Student: What makes this site hard for an antibody to hold? It offers a greasy, partly aromatic patch, but charged side chains of both signs ring it.

Tutor: That is the problem: the binder has to bury flat, oily side chains on the patch while matching charge and hydrogen bonds around it. The target is a HigA-family addiction module antidote protein from Aurantiacibacter aquimixticola, a family whose members neutralise a partner toxin. Read every claim about binding here as a prediction drawn from modelled structures, since nothing has been measured.

Student: Here are the sequences, with residues counted straight along each chain.
Target: MHPSLISHPGPWMLRTFLEPYNISVTEMAKHIGVSRQNMSALLNGRSAMSARMALSFEKAFGVKADTLLRMQVAYDLAQLKLKGEEPDVKRLECVG
Starting antibody, heavy then light variable domain: VH: QVQLVESGGGVVQPGGSLRLSCAASGFTFSSFAMHWVRQVPGKGLEWVAIIWKDGSEKYYADSVQGRFTISRDNSKKTLFLRMNSLRAEDTAVYYCAKAATGYPGLDYWGQGTLVTVSS VL: DIQMTQSPSTLSASVGDRVTITCRASQGSILGAAWYQQKPGKAPKLLIYKADSLESGVPSRFSGSGSGTEFTLTITSLQPEDFATYYCQQGVLELTFGQGTKVEIK

Here is the predicted structure of the unmutated complex.
Amino acid sequence: MHPSLISHPGPWMLRTFLEPYNISVTEMAKHIGVSRQNMSALLNGRSAMSARMALSFEKAFGVKADTLLRMQVAYDLAQLKLKGEEPDVKRLECVG
Amino acid sequence: QVQLVESGGGVVQPGGSLRLSCAASGFTFSSFAMHWVRQVPGKGLEWVAIIWKDGSEKYYADSVQGRFTISRDNSKKTLFLRMNSLRAEDTAVYYCAKAATGYPGLDYWGQGTLVTVSS
Amino acid sequence: DIQMTQSPSTLSASVGDRVTITCRASQGSILGAAWYQQKPGKAPKLLIYKADSLESGVPSRFSGSGSGTEFTLTITSLQPEDFATYYCQQGVLELTFGQGTKVEIK
Repeated sequence: MHPSLISHPGPWMLRTFLEPYNISVTEMAKHIGVSRQNMSALLNGRSAMSARMALSFEKAFGVKADTLLRMQVAYDLAQLKLKGEEPDVKRLECVG
Repeated sequence: QVQLVESGGGVVQPGGSLRLSCAASGFTFSSFAMHWVRQVPGKGLEWVAIIWKDGSEKYYADSVQGRFTISRDNSKKTLFLRMNSLRAEDTAVYYCAKAATGYPGLDYWGQGTLVTVSS
Repeated sequence: DIQMTQSPSTLSASVGDRVTITCRASQGSILGAAWYQQKPGKAPKLLIYKADSLESGVPSRFSGSGSGTEFTLTITSLQPEDFATYYCQQGVLELTFGQGTKVEIK
């Protein structure tokens, strides 16, 4: 999949699980027990999906936490490639 | 007052096709996701499909995936279900239902339209 | 997929009785469950949302409780109009309904 097509799990949760029932960021933050600012940052893709937050979404919606964390990993790797920020590191040489 | 009215039900042979419609009134149709739910006469409720308020995303029960298509026309305030490759087990009353606000639930339902698949 | 099991399947009761219907889910949900009432030949009607909140216009003799994987609907003084089938529901996109509980006149 082209890196530009890989979705951040936060906006994906917003679009997929909150929007169908018009659940507000404030309501979701109350439900999960985090600040509105923290929830907004995640749902708008400004902060990463943590394991604790992924478990909270699994408990709320039944989406697997593992799926959300894999989305975050894929997104992070894709962003480095799109921004040209890959580390300049050479493969360690084998002796012999 | 919110009103949902289904139509298009009838008798069809196995392998046949049918298109259900649901006319909505009394609320801003384009602001809500919509569902289809079916019920075999004398049996329980089975969820069929959901469509987002703008039609951008759709999800289906495994039992109908690949055979049924949910769609909507927001300018006409109408929800649709196109059913292809119909089977005897698809015989049911089909309800159109509106997504609630603030919680996962269906706050308004139509009265249903009967689909009978028989040879 | 969430699996939902209601008990009992059928319940015989008299007007004035207190009745309790239980719903168990294979996975818990902090958003809770919804409860619906359905009378013969009619569409379901939402009674309870988020496990314990009454929908507008629902009589106060109805109440919901529970969390996690177990949810309960209670009718504290059964009225003639309450003889119906009751369904619990969980899920967000893919909704799952219990198999139903028919409340009949004894």

Tutor: I'll write binder residues with H: or L:, and target residues without a prefix. In the starting model, H:W52 and H:A33 pack on P20, H:H35 hydrogen-bonds to Y21, and the light chain covers F17, A60 and F61. Each step is compared with the reference, the best design so far.

Student: The first substitution is H:T101S, in CDR-H3. T101 makes only light contact with Y21 and N22. Where does the variant land relative to the reference?

Tutor: On par, by prediction, so the reference stays as it is. S101 makes the same light contact. One small hydroxyl side chain replaces another, which probably explains why so little changes.

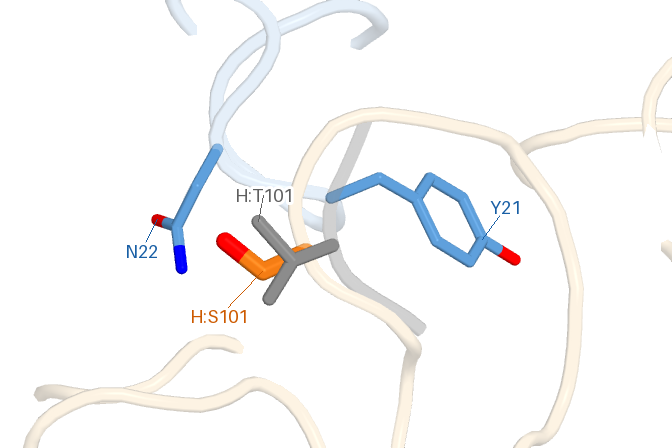
H:T101S beside target residues Y21 and N22, with the old side chain in gray, the new one in orange and the target in blue. Only one of the repeated predictions is pictured each time, with dashes for its possible hydrogen bonds; only those that persist from model to model count as bonds in the text.

Student: Next is L:V92F, in CDR-L3. V92 packs on F17, Y21 and F61, and its backbone hydrogen-bonds to Y21. What is the likely effect?

Tutor: Likely no real change in binding, and the reference stands. F92 keeps the packing and the backbone bond. The larger aromatic ring seems to be accommodated, but it finds no new partner.

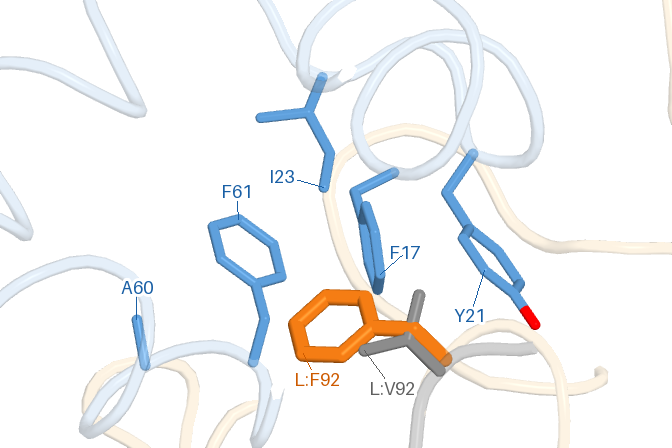
L:V92F with target residues F17, Y21, I23, A60 and F61.

Student: Then L:L31F, in CDR-L1, where L31 packs on H31, A60 and F61. Does it help or hurt binding?

Tutor: Neither, as modelled; the reference is kept. F31 packs on I23, H31 and F61 but leaves A60. Nearby, L:S29 loses its side-chain bond to the backbone of A60, and L:I30 loses its backbone pairing with K59 and its packing there. The new contact with I23 may offset some of that, though the contacts don't fully account for an even result.

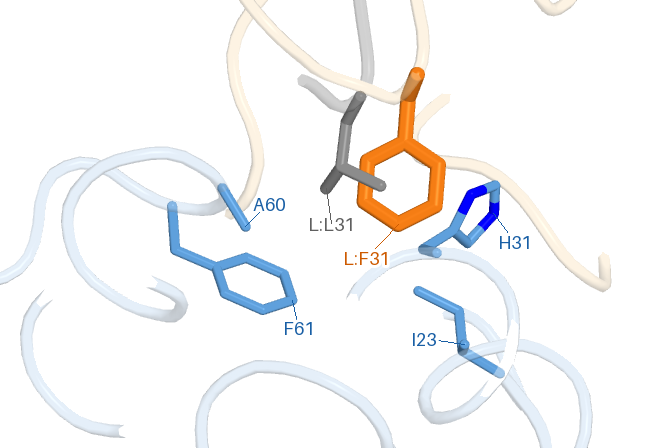
L:L31F with target residues I23, H31, A60 and F61.

Student: Step four is H:G105L, late in CDR-H3. G105 just grazes Y21. How does the substitution alter recognition of the target?

Tutor: Recognition is predicted to worsen greatly, so the reference stays. The model cannot place L105 with confidence. A likely reason is size: a bulky side chain now sits where there was none.

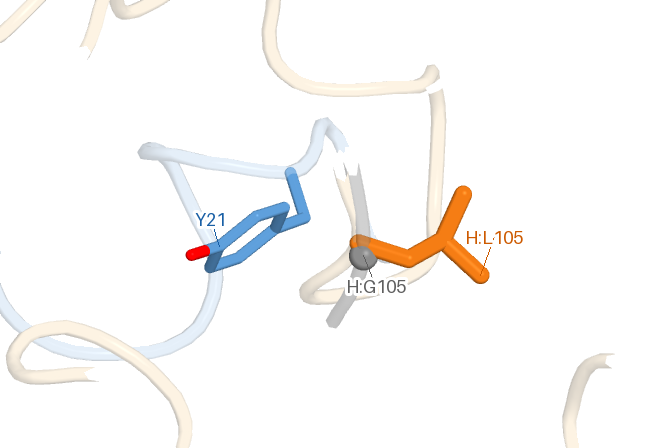
H:G105L laid onto the earlier design's pose, with target residue Y21.

Student: Now H:E57N, in CDR-H2. E57 forms a salt bridge with R15. Where does the variant land?

Tutor: Above the reference, by prediction, so N57 is carried forward. Yet N57 has only slight contact with R15, and the salt bridge is gone. The listed contacts don't explain the gain. The lesson is that a visible salt bridge need not be worth keeping.

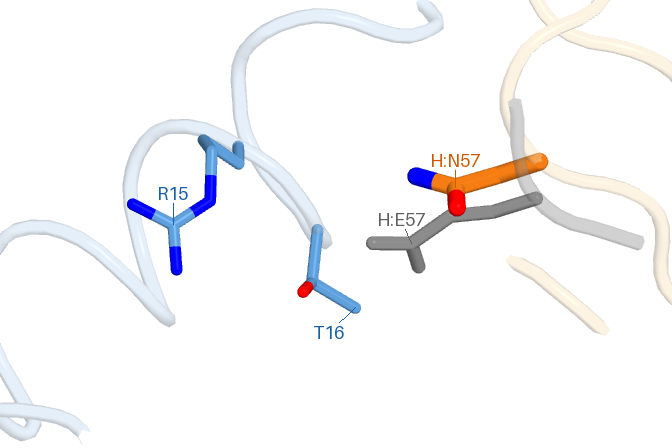
H:E57N with target residues R15 and T16.

Student: With N57 in place, the next substitution is H:G105A, at the glycine that grazes Y21. What is its likely effect?

Tutor: Likely a loss in binding, though a smaller one than leucine's at this position. The reference keeps G105. A105 still brushes Y21, so the contact itself hardly differs. Together, the two substitutions suggest that there is little room for any side chain here.

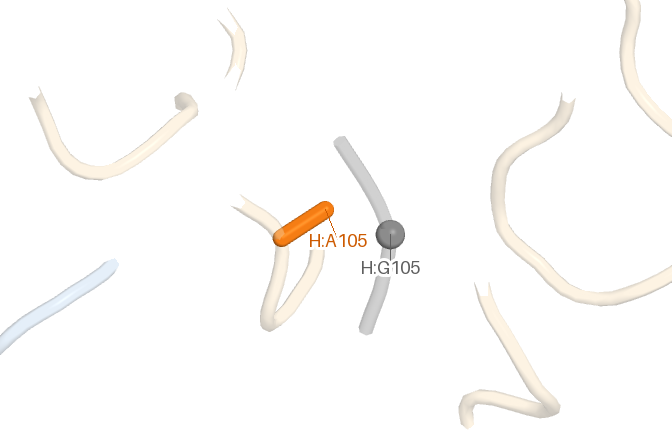
H:G105A, with no target residue close enough to be drawn.

Student: H:Y103I follows, also in CDR-H3. Y103 lies lightly against Y21 and I23. Help or hurt?

Tutor: It hurts, and the predicted loss is large; Y103 stays. I103 has no reliable position in the model. Isoleucine is greasy but lacks the aromatic ring and hydroxyl, so one or both may matter more than the light contact implies.

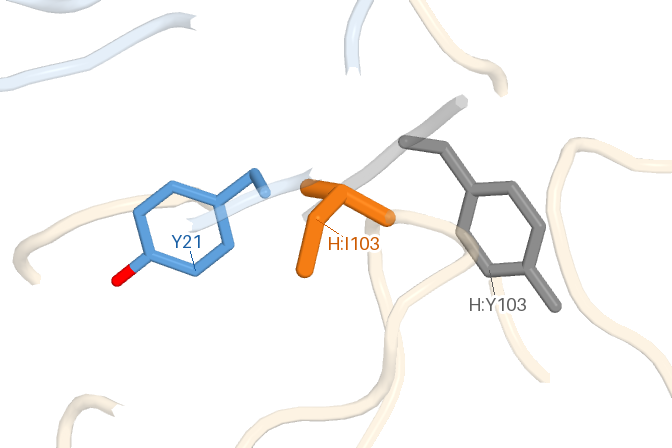
H:Y103I with target residue Y21.

Student: What about H:A100Y, in the same loop? A100 has slight contact with Y21. How does recognition change?

Tutor: It is expected to worsen, and the reference is unchanged. Y100 touches Y21 no more firmly than alanine did, although L:K50 now packs on H31. The contacts don't show why this is worse; the added bulk may disturb the loop.

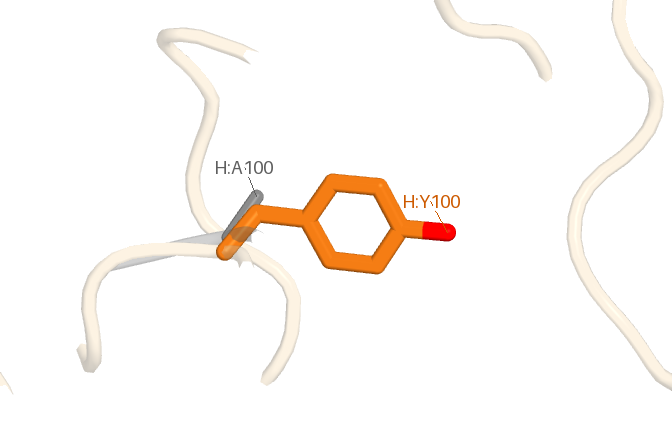
H:A100Y, with no target residue close enough to be drawn.

Student: The next step pairs two CDR-L1 substitutions, L:S29W and L:L31I. S29's side chain hydrogen-bonds to the backbone of A60, and L31 packs on H31, A60 and F61. Where does the pair land?

Tutor: Below the reference, by prediction, so neither is kept. W29 bonds to the backbone of E58 and packs on K59, A60, F61 and G62, but I31 retains only F61, and L:I30 loses its backbone pairing with K59. The tryptophan's broad new contact evidently doesn't make up for the rest. Because the two came together, neither can be blamed alone.

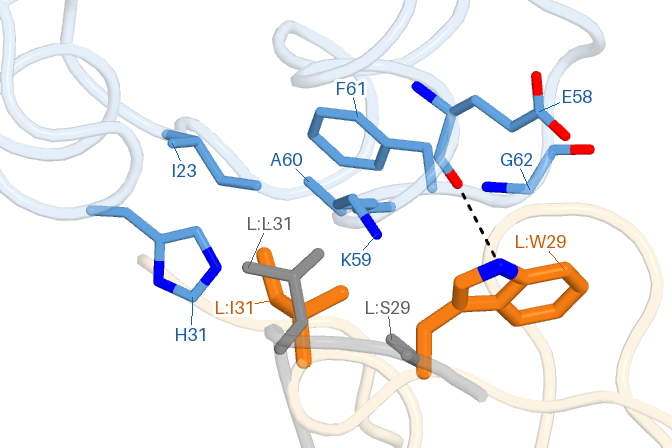
L:S29W and L:L31I with target residues I23, H31, E58, K59, A60, F61 and G62.

Student: L:L31R tests that leucine by itself, starting from the same packing on H31, A60 and F61. What is the likely effect?

Tutor: Likely a loss in binding, so L31 remains. R31 only skims K59 and A60, and L:I30 again loses its backbone pairing with K59. An arginine gives up the greasy packing and brings positive charge towards a lysine, a plausible reason for the drop.

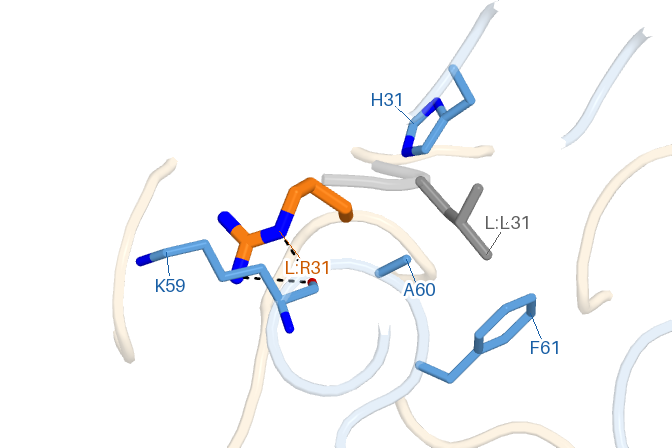
L:L31R with target residues H31, K59, A60 and F61.

Student: Back to the heavy chain for H:S31Y, in CDR-H1. The backbone of S31 hydrogen-bonds to N22. Does tyrosine help or hurt?

Tutor: Neither, according to the model, and the reference keeps serine. Y31 makes the same backbone bond, while L:I30 gains packing on the target's I32. Since the backbone makes the bond at position 31, changing the side chain probably matters little.

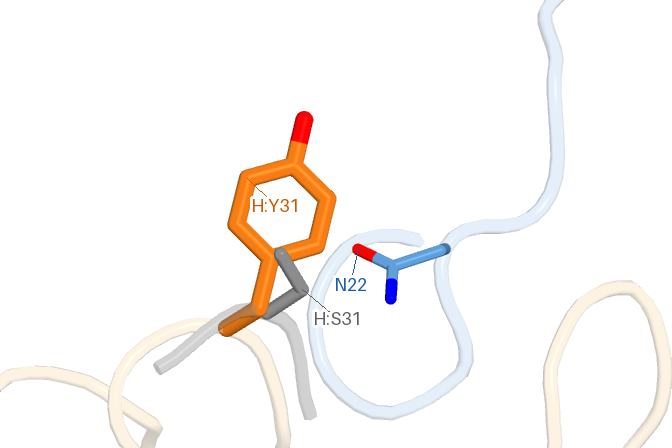
H:S31Y with target residue N22.

Student: Now another pair: H:F32N in CDR-H1, with H:T101S tried again. F32 lightly touches N22, and T101 lightly touches Y21 and N22. How does recognition change?

Tutor: It is predicted to improve, so both substitutions join the reference. N32 still has only light contact with N22, but S101 now hydrogen-bonds to N22, and H:P104 packs on I23 as well. T101S alone was neutral in the earlier background, which points towards N32 or the combination. F32N was never tried alone, so the credit stays open. Polar side chains facing a polar asparagine are at least a sensible match.

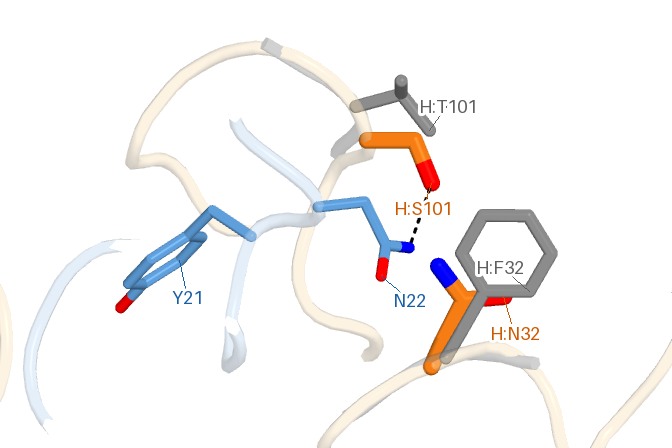
H:T101S and H:F32N with target residues Y21 and N22.

Student: The updated reference then takes L:I30D, in CDR-L1. I30 pairs backbone to backbone with K59. Where does the variant land?

Tutor: Above the reference, by prediction, so D30 is carried forward. D30 keeps the pairing with K59, extends it to A60, packs on K59 and forms a salt bridge with it. Opposite charges meeting is the likely reason. There are costs: L:S29 loses its bond to the backbone of A60, and H:D54 comes near E19, which has the same charge. H:K53 also packs on E19.

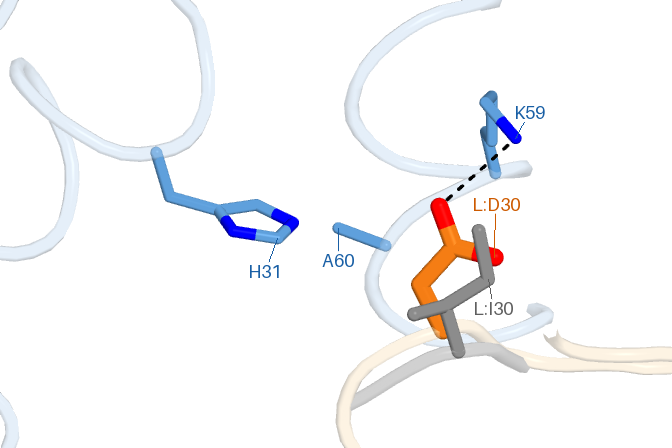
L:I30D with target residues H31, K59 and A60.

Student: L:G32P comes next, two residues along. G32 makes slight contact with A60. What is the likely effect?

Tutor: Likely a large loss in binding; G32 stays. P32 has no steady contact with the target. The damage also spreads: H:P104 loses I23, L:S29 loses F61 and L:L31 loses H31. Proline is rigid where glycine is flexible, so the loop may no longer settle as before.

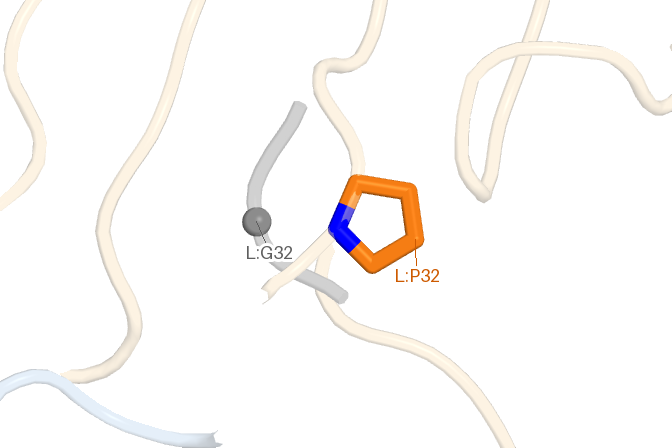
L:G32P, with the old binder laid onto the new pose and no target residue close enough to be drawn.

Student: Then H:W52L, in CDR-H2. W52's side chain hydrogen-bonds to the backbone of R15, and it packs on T16, E19 and P20. Help or hurt?

Tutor: It hurts, with a large predicted loss, and tryptophan is retained. L52 packs only on P20. H:D54 is no longer close to E19, and the salt bridge from L:D30 to K59 disappears. Leucine is greasy but smaller, and it cannot replace the tryptophan's hydrogen bond.

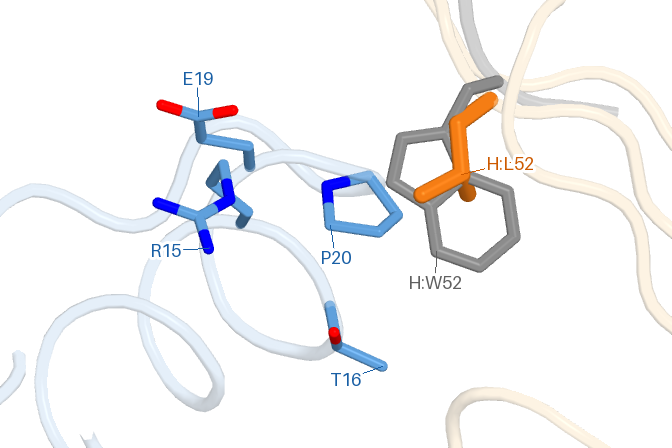
H:W52L with target residues R15, T16, E19 and P20.

Student: Another pair: H:S31R and H:Y103E. S31 gives the backbone bond to N22, and Y103 lightly touches Y21 and I23. How does recognition change?

Tutor: It is expected to worsen greatly, so neither is accepted. The model places neither new residue confidently. Y103I alone was also a large loss, whereas S31Y was neutral, so suspicion falls on position 103, where a charge replaces an aromatic ring. Arginine at 31 was not tested alone, so its share is unknown.

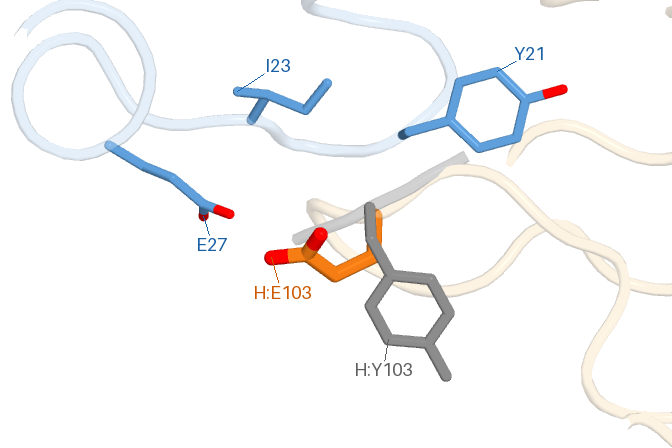
H:Y103E laid onto the earlier design's pose, with target residues Y21, I23 and E27.

Student: And H:S101D with L:L95I? S101 hydrogen-bonds to N22, and L95, in CDR-L3, lightly touches Y21. Where does this pair land?

Tutor: On par, by prediction, and the reference is unchanged. D101 still bonds to N22, and I95 touches Y21 as lightly as before. H:D54 is no longer close to E19, with no visible benefit overall. Both replacements seem to preserve what the originals did.

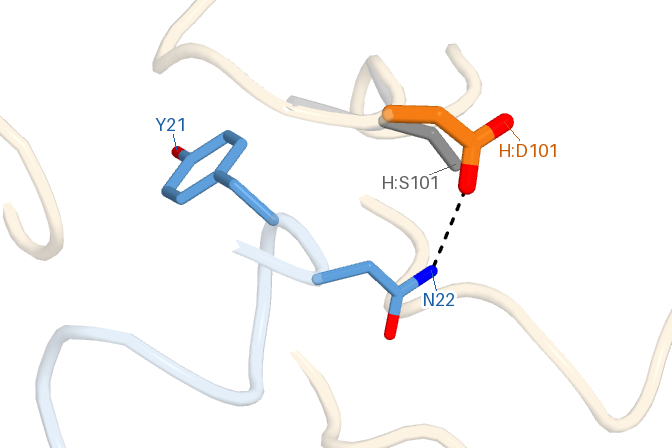
H:S101D with target residues Y21 and N22.

Student: Next, H:P104S, in CDR-H3. P104 packs on Y21 and I23. What is the likely effect?

Tutor: Likely a large loss in binding, so P104 stays. S104 still packs on Y21 but loses I23. Further off, H:K53 no longer packs on E19, and L:D30 loses both its packing and its salt bridge with K59. A small polar side chain is a poor substitute for a greasy one against isoleucine, which may be part of the reason.

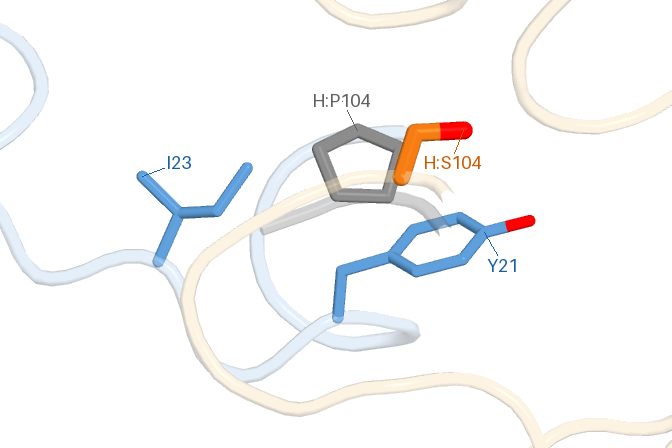
H:P104S with target residues Y21 and I23.

Student: That was the last step, so which design is best overall?

Tutor: The reference carrying H:E57N, H:F32N, H:T101S and L:I30D. It is predicted to be far better than the start, with a confidently modelled interface.
Final antibody, heavy then light variable domain: VH: QVQLVESGGGVVQPGGSLRLSCAASGFTFSSNAMHWVRQVPGKGLEWVAIIWKDGSNKYYADSVQGRFTISRDNSKKTLFLRMNSLRAEDTAVYYCAKAASGYPGLDYWGQGTLVTVSS VL: DIQMTQSPSTLSASVGDRVTITCRASQGSDLGAAWYQQKPGKAPKLLIYKADSLESGVPSRFSGSGSGTEFTLTITSLQPEDFATYYCQQGVLELTFGQGTKVEIK

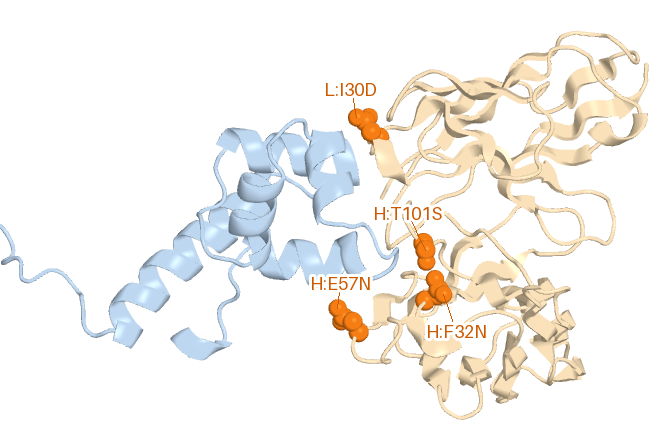
The whole final complex, with the target in pale blue, the binder in pale orange and the side chains that differ from the start as orange spheres.

Student: What, then, does this target want from a binder?

Tutor: The predictions favor a large aromatic at H:52, where tryptophan covers T16, E19 and P20 and bonds to the backbone of R15. They favor tyrosine at H:103 and proline at H:104, against Y21 and I23. On the light chain, position 31 wants a greasy side chain for H31 and F61: leucine or phenylalanine serves, arginine does not, and isoleucine was tried only alongside another change. Valine or phenylalanine suits L:92, over F17, Y21 and F61.

Student: And the polar rim?

Tutor: An acid at L:30 suits K59. A small polar residue at H:101 suits N22, probably with asparagine at H:32, though that benefit was never isolated. At H:31 the backbone does the work, so serine and tyrosine serve equally.

Student: What should be avoided?

Tutor: Side chains at H:105, where even alanine costs something; tyrosine at H:100; proline at L:32; and positive charge beside K59. Nor should a salt bridge be trusted on sight: the one to K59 arrived with a predicted gain, but losing the one to R15 also came with a gain.